Editing a nanobody against RaiA

The target was RaiA, a ribosome-associated translation inhibitor from Gemmatimonadota, and the sequence used may be one domain of the protein.

Target sequence: MDVPPEIAFRGLEPTDALKSRILEGIDDLEEVHSRMVSCRVVVEDTTPGRTSGKVFRVRVDVGIPGNSLVVDWKPETDDDVVDADQAIRNAFSVARRRLRKAGEKTRAGL

The binder was a 114-residue nanobody, numbered sequentially rather than by an antibody scheme.

Starting design: QVQLVESGGGLVQVGGSLRLSCVVSGSVPVLHKIGWYRQAPGKRREMVADIYLRGRTNYAGSVKGRFTISRDNAKKTSYLQMNNVKPEDTGVYYCRLIYFGDYWGQGTQVTVSS

Predicted complex (target, then binder):
């Protein structure tokens, strides 16, 4: 990918550790799909005002020629709540899997 | 606040070797993707090599097998080892830091003489 990714943090500090986690995730996606043209990542603290823990949402928007892929990761239940670092890892794990499957379908001519 | 400084350019004979360095300073905790580009007179700037955080590399076909890109994350430095240089390698060599911004150095001149 020959352009910088767009990375935004909403409602939390963009620490060096979180930035590095995102960049590792983007590097992993580029390894799986060599024709990525864009990547946008949003990490958001969506904690409701009445909850005691932090709730994070992570969106990964990947541009590829002729298409796009969006992963919008959030916990399924209150028991699935994780910190920002784990939320980022979870979102990129999903994105990597979907991006790999998209590449396989294109090669198969379906 | 982020600055890239290239060094190691100069005059080199055909078939010789030269090592370029790029030191990154400022508020960059991690060198994610760093690359070397070059521009010859009358030509557009072209990618020479790049290296990712985990050490994966890409090379232009015209330099593959002759040039080696490397990085030292502790020193925030990238190196371009240029071996068996050719007249076509003459140009201004630029360091580029990609991700969390798009940063360029001022360039260093490499001149290959016969």

The target's site comprised its N-terminal loop (Met1 to Pro5), the strand residue Ile7 and a helical stretch from Asp16 to Glu31. That stretch offered hydrophobic Leu23 and Ile26 alongside acidic Glu24, Asp27, Asp28 and Glu30. Every structure and change in binding described here was computed, not measured. Each variant was made from the running best, initially the starting design, and compared with it. Edited residues always belong to the binder.

The first variant was Tyr52→Gln in CDR2, where the tyrosine lay against the target's Asp27 and Glu30 and hydrogen-bonded to Glu30. Predicted binding was essentially unchanged, and the edit was not kept. Glutamine preserved the hydrogen bond without the ring's packing, suggesting that the packing added little here.

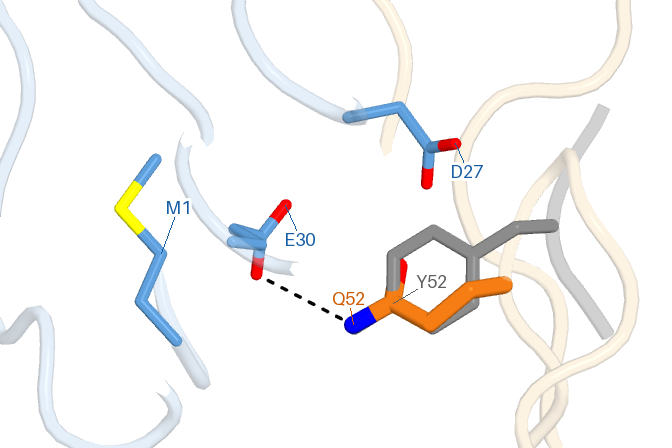
Tyr52→Gln near the target's Met1, Asp27 and Glu30, with the old side chain gray, the new one orange and target residues blue. In every panel, a dashed line is a polar contact in that particular model; the text counts only contacts that most of the models share.

Arg54→Gly, also in CDR2, removed a side chain that formed a salt bridge with the target's Asp28. Predicted binding was greatly improved, and this became the running best. Gly54 made a backbone hydrogen bond to Asp27. Elsewhere, the binder's Ile98 gained contact with Asp2 and its Phe100 with Pro5, while Tyr52 lost its bond to Glu30. The binder may have settled into a better fit, although the contacts do not fully explain so large a gain.

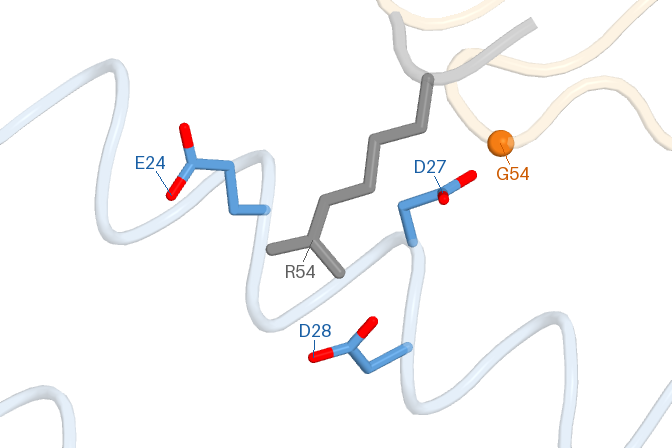
Arg54→Gly beside the target's Glu24, Asp27 and Asp28.

Next came Leu53→Ile, Gly54→Glu and Arg56→Ile in CDR2, with Tyr99→Ile in CDR3. Leu53 had touched the target's Glu24 and Asp27, Gly54 had bonded to Asp27, Arg56 had no consistent partner, and Tyr99 had rested on Leu23. The set was computed to be highly unfavorable and was dropped. The binder could not be placed reliably, so no new contacts could be read. Adding a negative charge and removing a positive one near an acidic helix may have contributed.

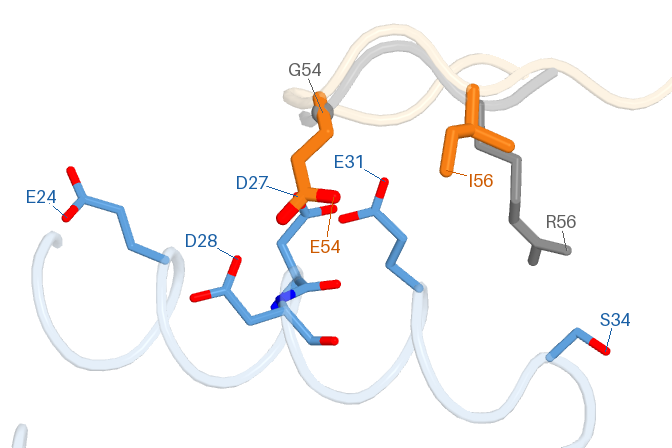
Gly54→Glu and Arg56→Ile, overlaid on the earlier pose, near the target's Glu24, Asp27, Asp28 and Glu31.

Another variant combined Tyr52→Ile, Leu53→Val, Ile98→Val and Asp102→Glu. Tyr52 by now bonded to the backbone of the target's Met1 and touched Glu30, and Leu53 met Glu24 and Asp27. In CDR3, Ile98 touched Asp2 and Asp102 touched Pro4. Predicted binding fell sharply, leaving the running best in place. With the binding arrangement uncertain, one could only infer that shortening several side chains might have loosened the fit.

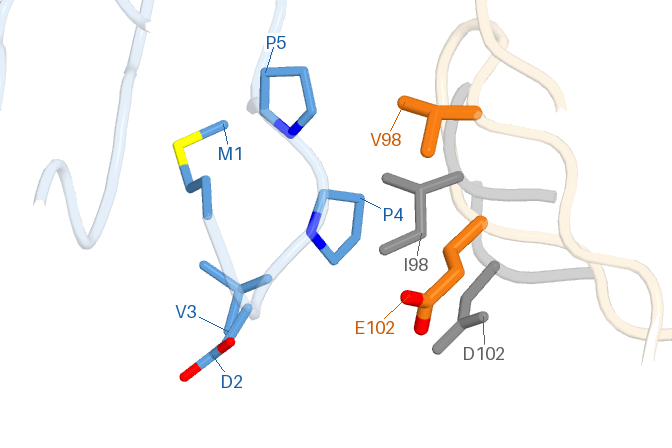
Ile98→Val and Asp102→Glu along the target's Met1 to Pro5.

Tyr99→Trp and Gly101→Phe enlarged two CDR3 residues, the first of which lay on the target's Leu23 while the second only grazed Pro4. The pair proved strongly unfavorable in the calculation and was discarded. No dependable pose emerged. The larger rings may have crowded the interface, or the loop may have needed glycine's flexibility.

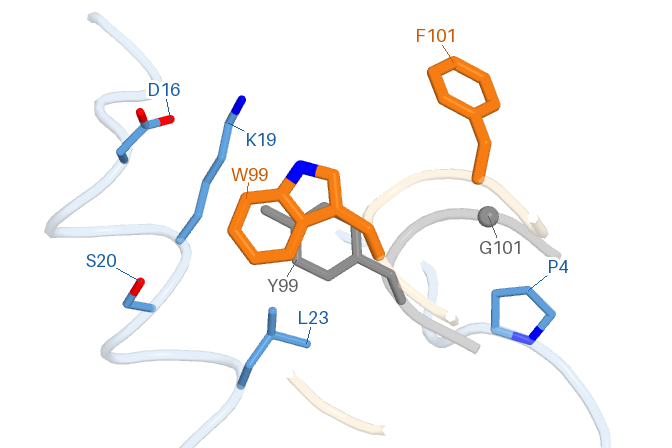
Tyr99→Trp and Gly101→Phe with the target's Pro4, Lys19, Ser20 and Leu23.

Tyr52→Asp and Gly54→Glu replaced the tyrosine that met the target's Met1 and Glu30 and the glycine that bonded to Asp27. Predicted binding was much reduced, and neither edit was kept. The complex could not be modelled with confidence, but repulsion was a plausible cause, since both edits brought carboxylates toward an acidic surface.

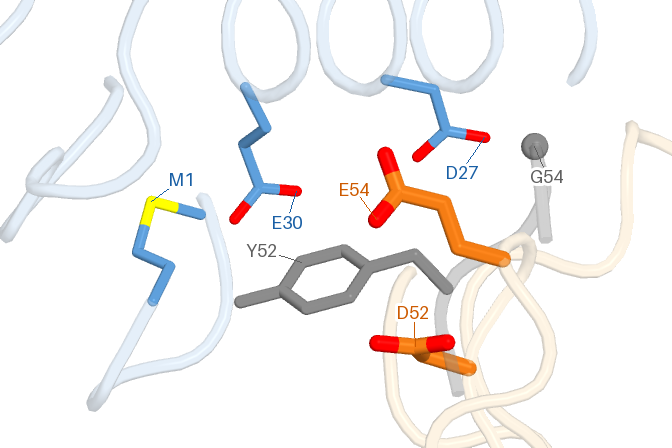
Tyr52→Asp and Gly54→Glu near the target's Met1, Asp27 and Glu30.

Pro29→Leu in CDR1 was then tried with Leu53→Tyr, Ile98→Val and Gly101→Ser. On the target, Pro29 had touched Asp16, Leu53 had met Glu24 and Asp27, Ile98 had touched Asp2, and Gly101 had brushed Pro4. A large loss of predicted binding ruled the variant out. Its placement was uncertain, and with all three loops altered, the loss could not be traced to one edit.

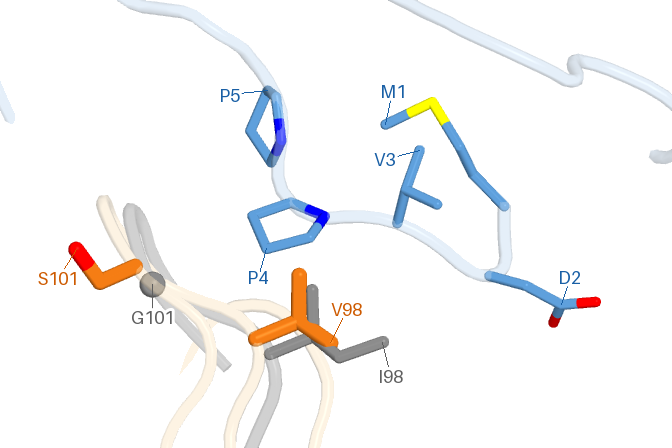
Ile98→Val and Gly101→Ser beside the target's Met1 to Pro5.

The following variant paired His32→Phe in CDR1 with Phe100→Leu in CDR3. His32 had lain against the target's Leu23, Ile26 and Asp27 and hydrogen-bonded to Glu30, while Phe100 had covered Pro5, Ile7, Lys19 and Leu23. Predicted binding was improved, and both edits entered the running best. Phe32 gave up the hydrogen bond but kept the other contacts and reached Pro5, whereas Leu100 retained Ile7 and Lys19. The binder's Leu53 also gained Leu23, and its Arg96 formed a salt bridge with Asp2. A nonpolar ring probably suited the patch formed by Pro5, Leu23 and Ile26, and the smaller leucine may have made room for it, but neither edit was tested alone.

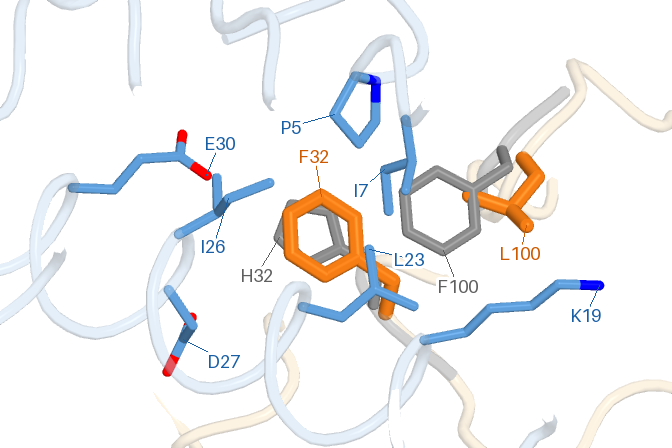
His32→Phe and Phe100→Leu among the target's Pro5, Ile7, Lys19, Leu23, Ile26 and Asp27.

Phe32→Leu and Leu53→Asp changed the ring on that patch and the leucine that touched the target's Leu23, Glu24 and Asp27. Together they were computed to be very unfavorable and were set aside. No trustworthy pose was found. Leucine may have covered the patch less well, and aspartate would have faced like charges.

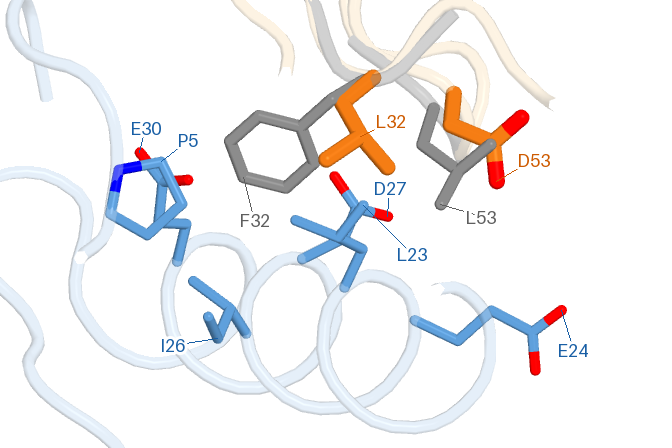
Phe32→Leu and Leu53→Asp, overlaid on the earlier pose, with the target's Pro5, Leu23, Glu24, Ile26 and Asp27.

In CDR1, Pro29→Gly and Phe32→Ala trimmed the residue touching the target's Asp16 and the ring spanning Pro5, Leu23, Ile26 and Asp27. Predicted binding dropped steeply, so the running best stood. The binder's position was unresolved. Alanine probably left hydrophobic surface uncovered, and glycine may have made the loop floppier.

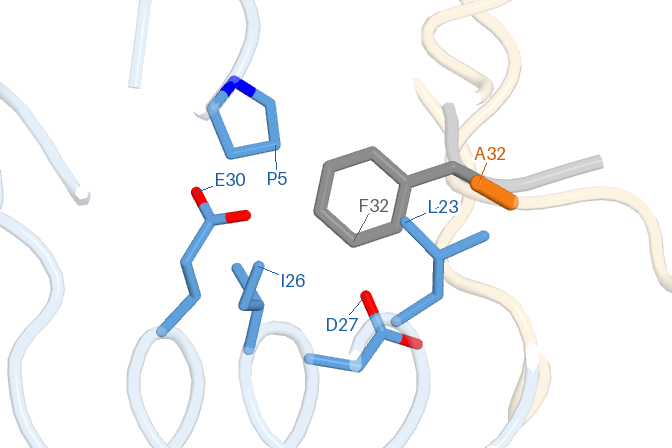
Phe32→Ala facing the target's Pro5, Leu23, Ile26 and Asp27.

Arg96→His and Ile98→Phe altered the CDR3 residues that formed a salt bridge with the target's Asp2 and lay along Asp2, Val3 and Pro4, respectively. This variant was rejected, with predicted binding greatly reduced. His96 had no stable partner, while Phe98 touched Met1, Val3, Pro4 and Pro5. The binder's Phe32 gained Met1 and Leu100 gained Pro5, but Lys33 lost its own salt bridge to Asp2, Leu100 lost Lys19 and Asp102 lost Pro4. The added nonpolar contact apparently could not make up for leaving Asp2 unpaired.

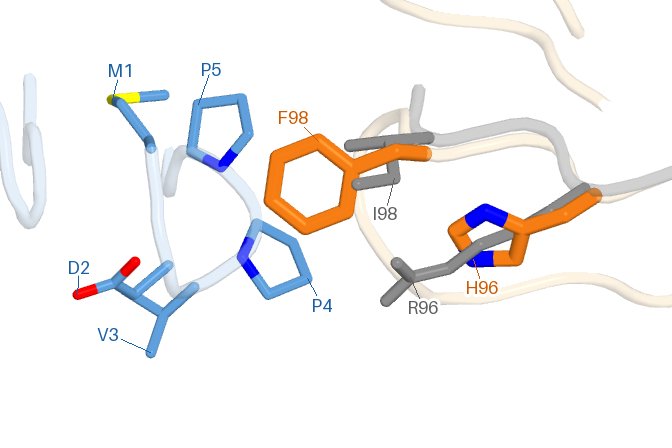
Arg96→His and Ile98→Phe along the target's Met1 to Pro5.

Phe32→Gly came next with Lys33→Arg. Phe32 had occupied the target's hydrophobic patch, and Lys33 had bonded to the Met1 backbone and paired with Asp2. The computed effect was severely unfavorable, and the edits were dropped. No reliable complex was obtained. Since arginine kept the charge, losing the ring seemed the likelier cause, though that was not isolated.

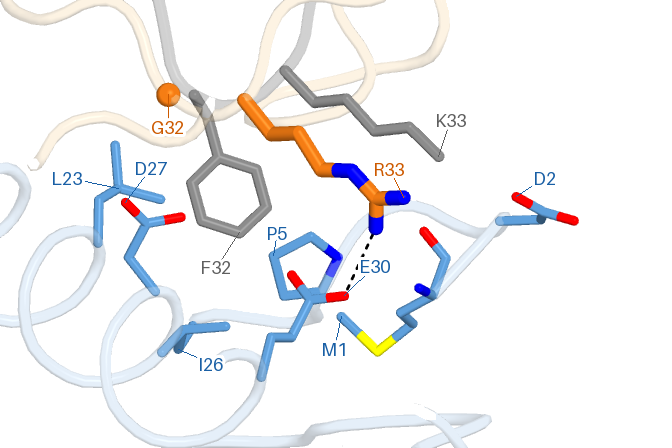
Phe32→Gly and Lys33→Arg near the target's Met1, Asp2, Pro5, Leu23 and Ile26.

A further variant carried Phe32→Ile, Tyr52→Trp, Leu100→Tyr and Asp102→Ser. Phe32 had covered the same patch, Tyr52 had bonded to the target's Met1 backbone, Leu100 had met Ile7 and Lys19, and Asp102 had touched Pro4. Predicted binding was reduced by a wide margin, and nothing was carried forward. The pose was too uncertain to interpret, although branched isoleucine may have been a poor substitute for a flat ring.

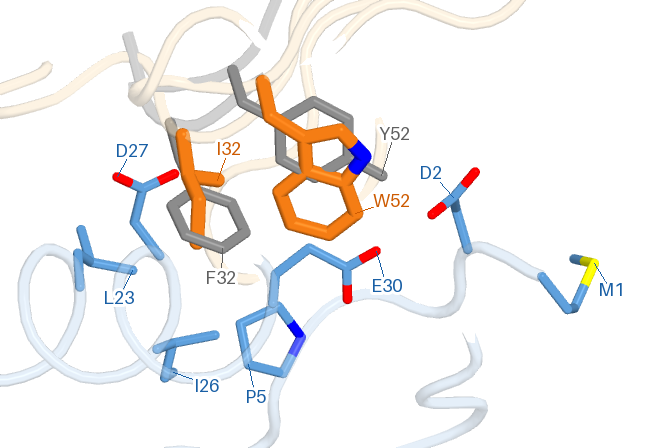
Phe32→Ile and Tyr52→Trp with the target's Met1, Pro5, Leu23, Ile26 and Glu30.

Tyr52→Gln returned alongside Arg56→Lys, Arg96→Tyr and Gly101→Arg. Tyr52 had bonded to the target's Met1 and Arg96 had paired with Asp2, while Arg56 and Gly101 had only skimmed Glu30 and Pro4, respectively. The combination was computed to be deeply unfavorable and was not adopted. It gave no credible pose. Gln52 had been tolerated in the starting design, so the lost salt bridge or the bulk at position 101 seemed more suspect.

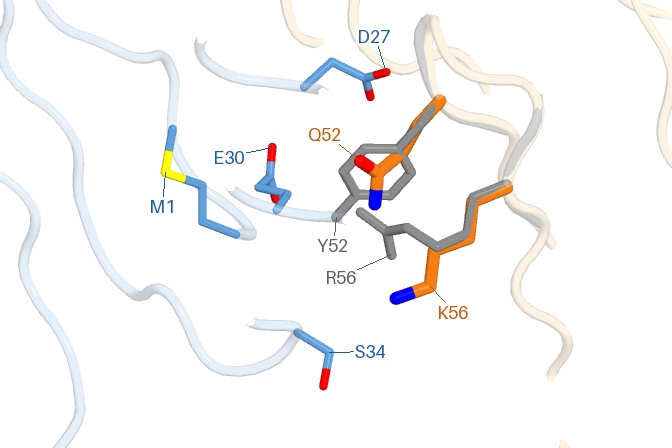
Tyr52→Gln and Arg56→Lys, overlaid on the earlier pose, near the target's Met1, Asp27 and Glu30.

Pro29→Val, Gly54→Arg, Asn58→Asp and Ile98→Leu were then applied together. Pro29 had touched the target's Asp16, Gly54 had bonded to Asp27, Asn58 had no lasting contact, and Ile98 had lain along Asp2 to Pro4. Predicted binding improved, making this the running best. Val29 and Leu98 kept their predecessors' partners, and Asp58 made no steady contact. The restored Arg54 retained the backbone bond to Asp27 and formed salt bridges with Glu24 and Asp28. The binder's Phe32 gained Met1, while Lys33 lost its salt bridge to Asp2. Arginine may have fitted the acidic helix better in this setting than at the start, but the credit belonged to the whole set.

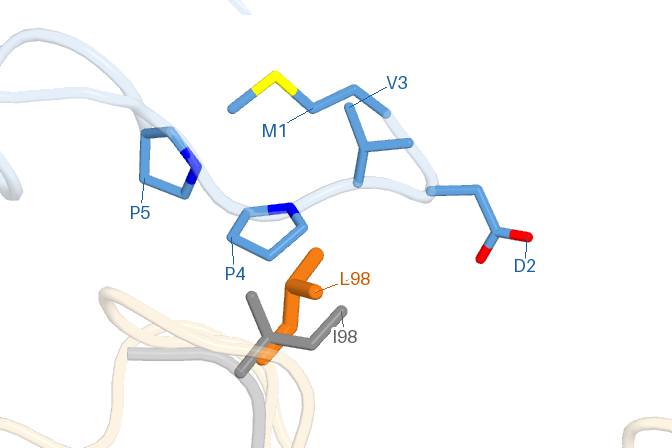
Ile98→Leu against the target's Met1 to Pro5.

Leu100→Pro changed a CDR3 residue that now touched the target's Ile7. Predicted binding was reduced, so leucine stayed. Pro100 held no steady contact. The binder's Phe32 lost Met1 and Leu53 lost Glu24 and Asp27, although Val30 gained Asp16 and Tyr52 regained Asp27 and its bond to Glu30. Proline probably could not reach Ile7 and may also have bent the loop.

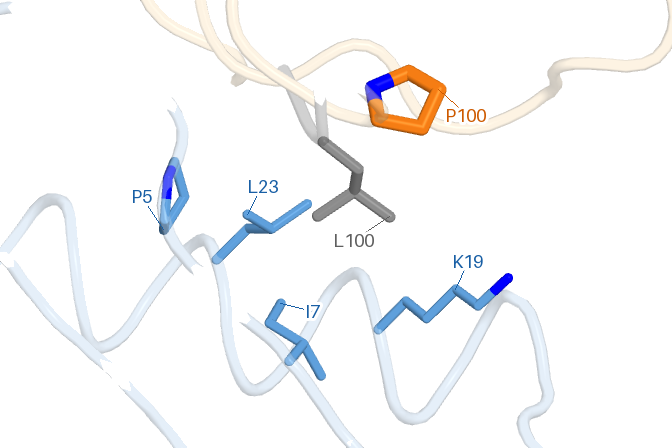
Leu100→Pro near the target's Pro5, Ile7, Lys19 and Leu23.

The overall best design carried Pro29→Val, His32→Phe, Asn58→Asp, Ile98→Leu and Phe100→Leu, with position 54 back at arginine. Its predicted binding was greatly improved over the start, and its interface was modelled with confidence.

Final design: QVQLVESGGGLVQVGGSLRLSCVVSGSVVVLFKIGWYRQAPGKRREMVADIYLRGRTDYAGSVKGRFTISRDNAKKTSYLQMNNVKPEDTGVYYCRLLYLGDYWGQGTQVTVSS

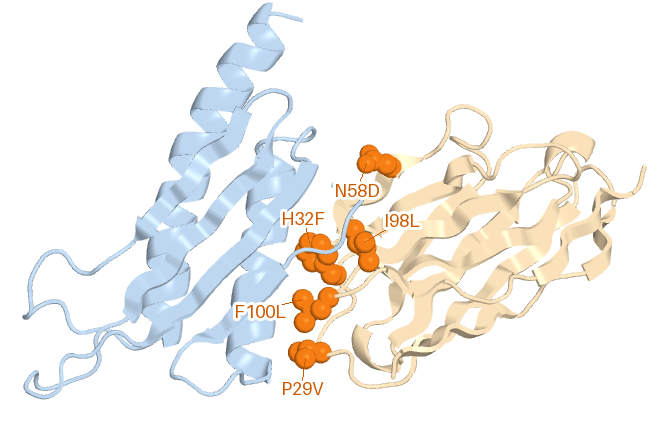
The final complex, with the target pale blue, the binder pale orange and side chains that differ from the start as orange spheres.

For this target, the predictions favored a nonpolar core flanked by positive charge. The binder's Phe32 covered Pro5, Leu23 and Ile26, with Val30 and Tyr99 also on Leu23 and Leu53 against Glu24 and Asp27. Medium-sized aliphatic side chains suited position 98, along the target's N-terminal loop, and position 100, against Ile7. The binder's Arg96 paired with Asp2 and Lys33 bonded to the Met1 backbone, while Arg54 and Arg56 engaged the acidic helix. Position 54 depended on context, with glycine or arginine bonding through its backbone to Asp27 in the improved designs.

The predictions disfavored proline at 100. They also went against variants with acidic residues at 52 to 54, a nonaromatic residue at 32, or a replacement for Arg96 or Gly101, although those edits always came with others and their individual costs remained uncertain.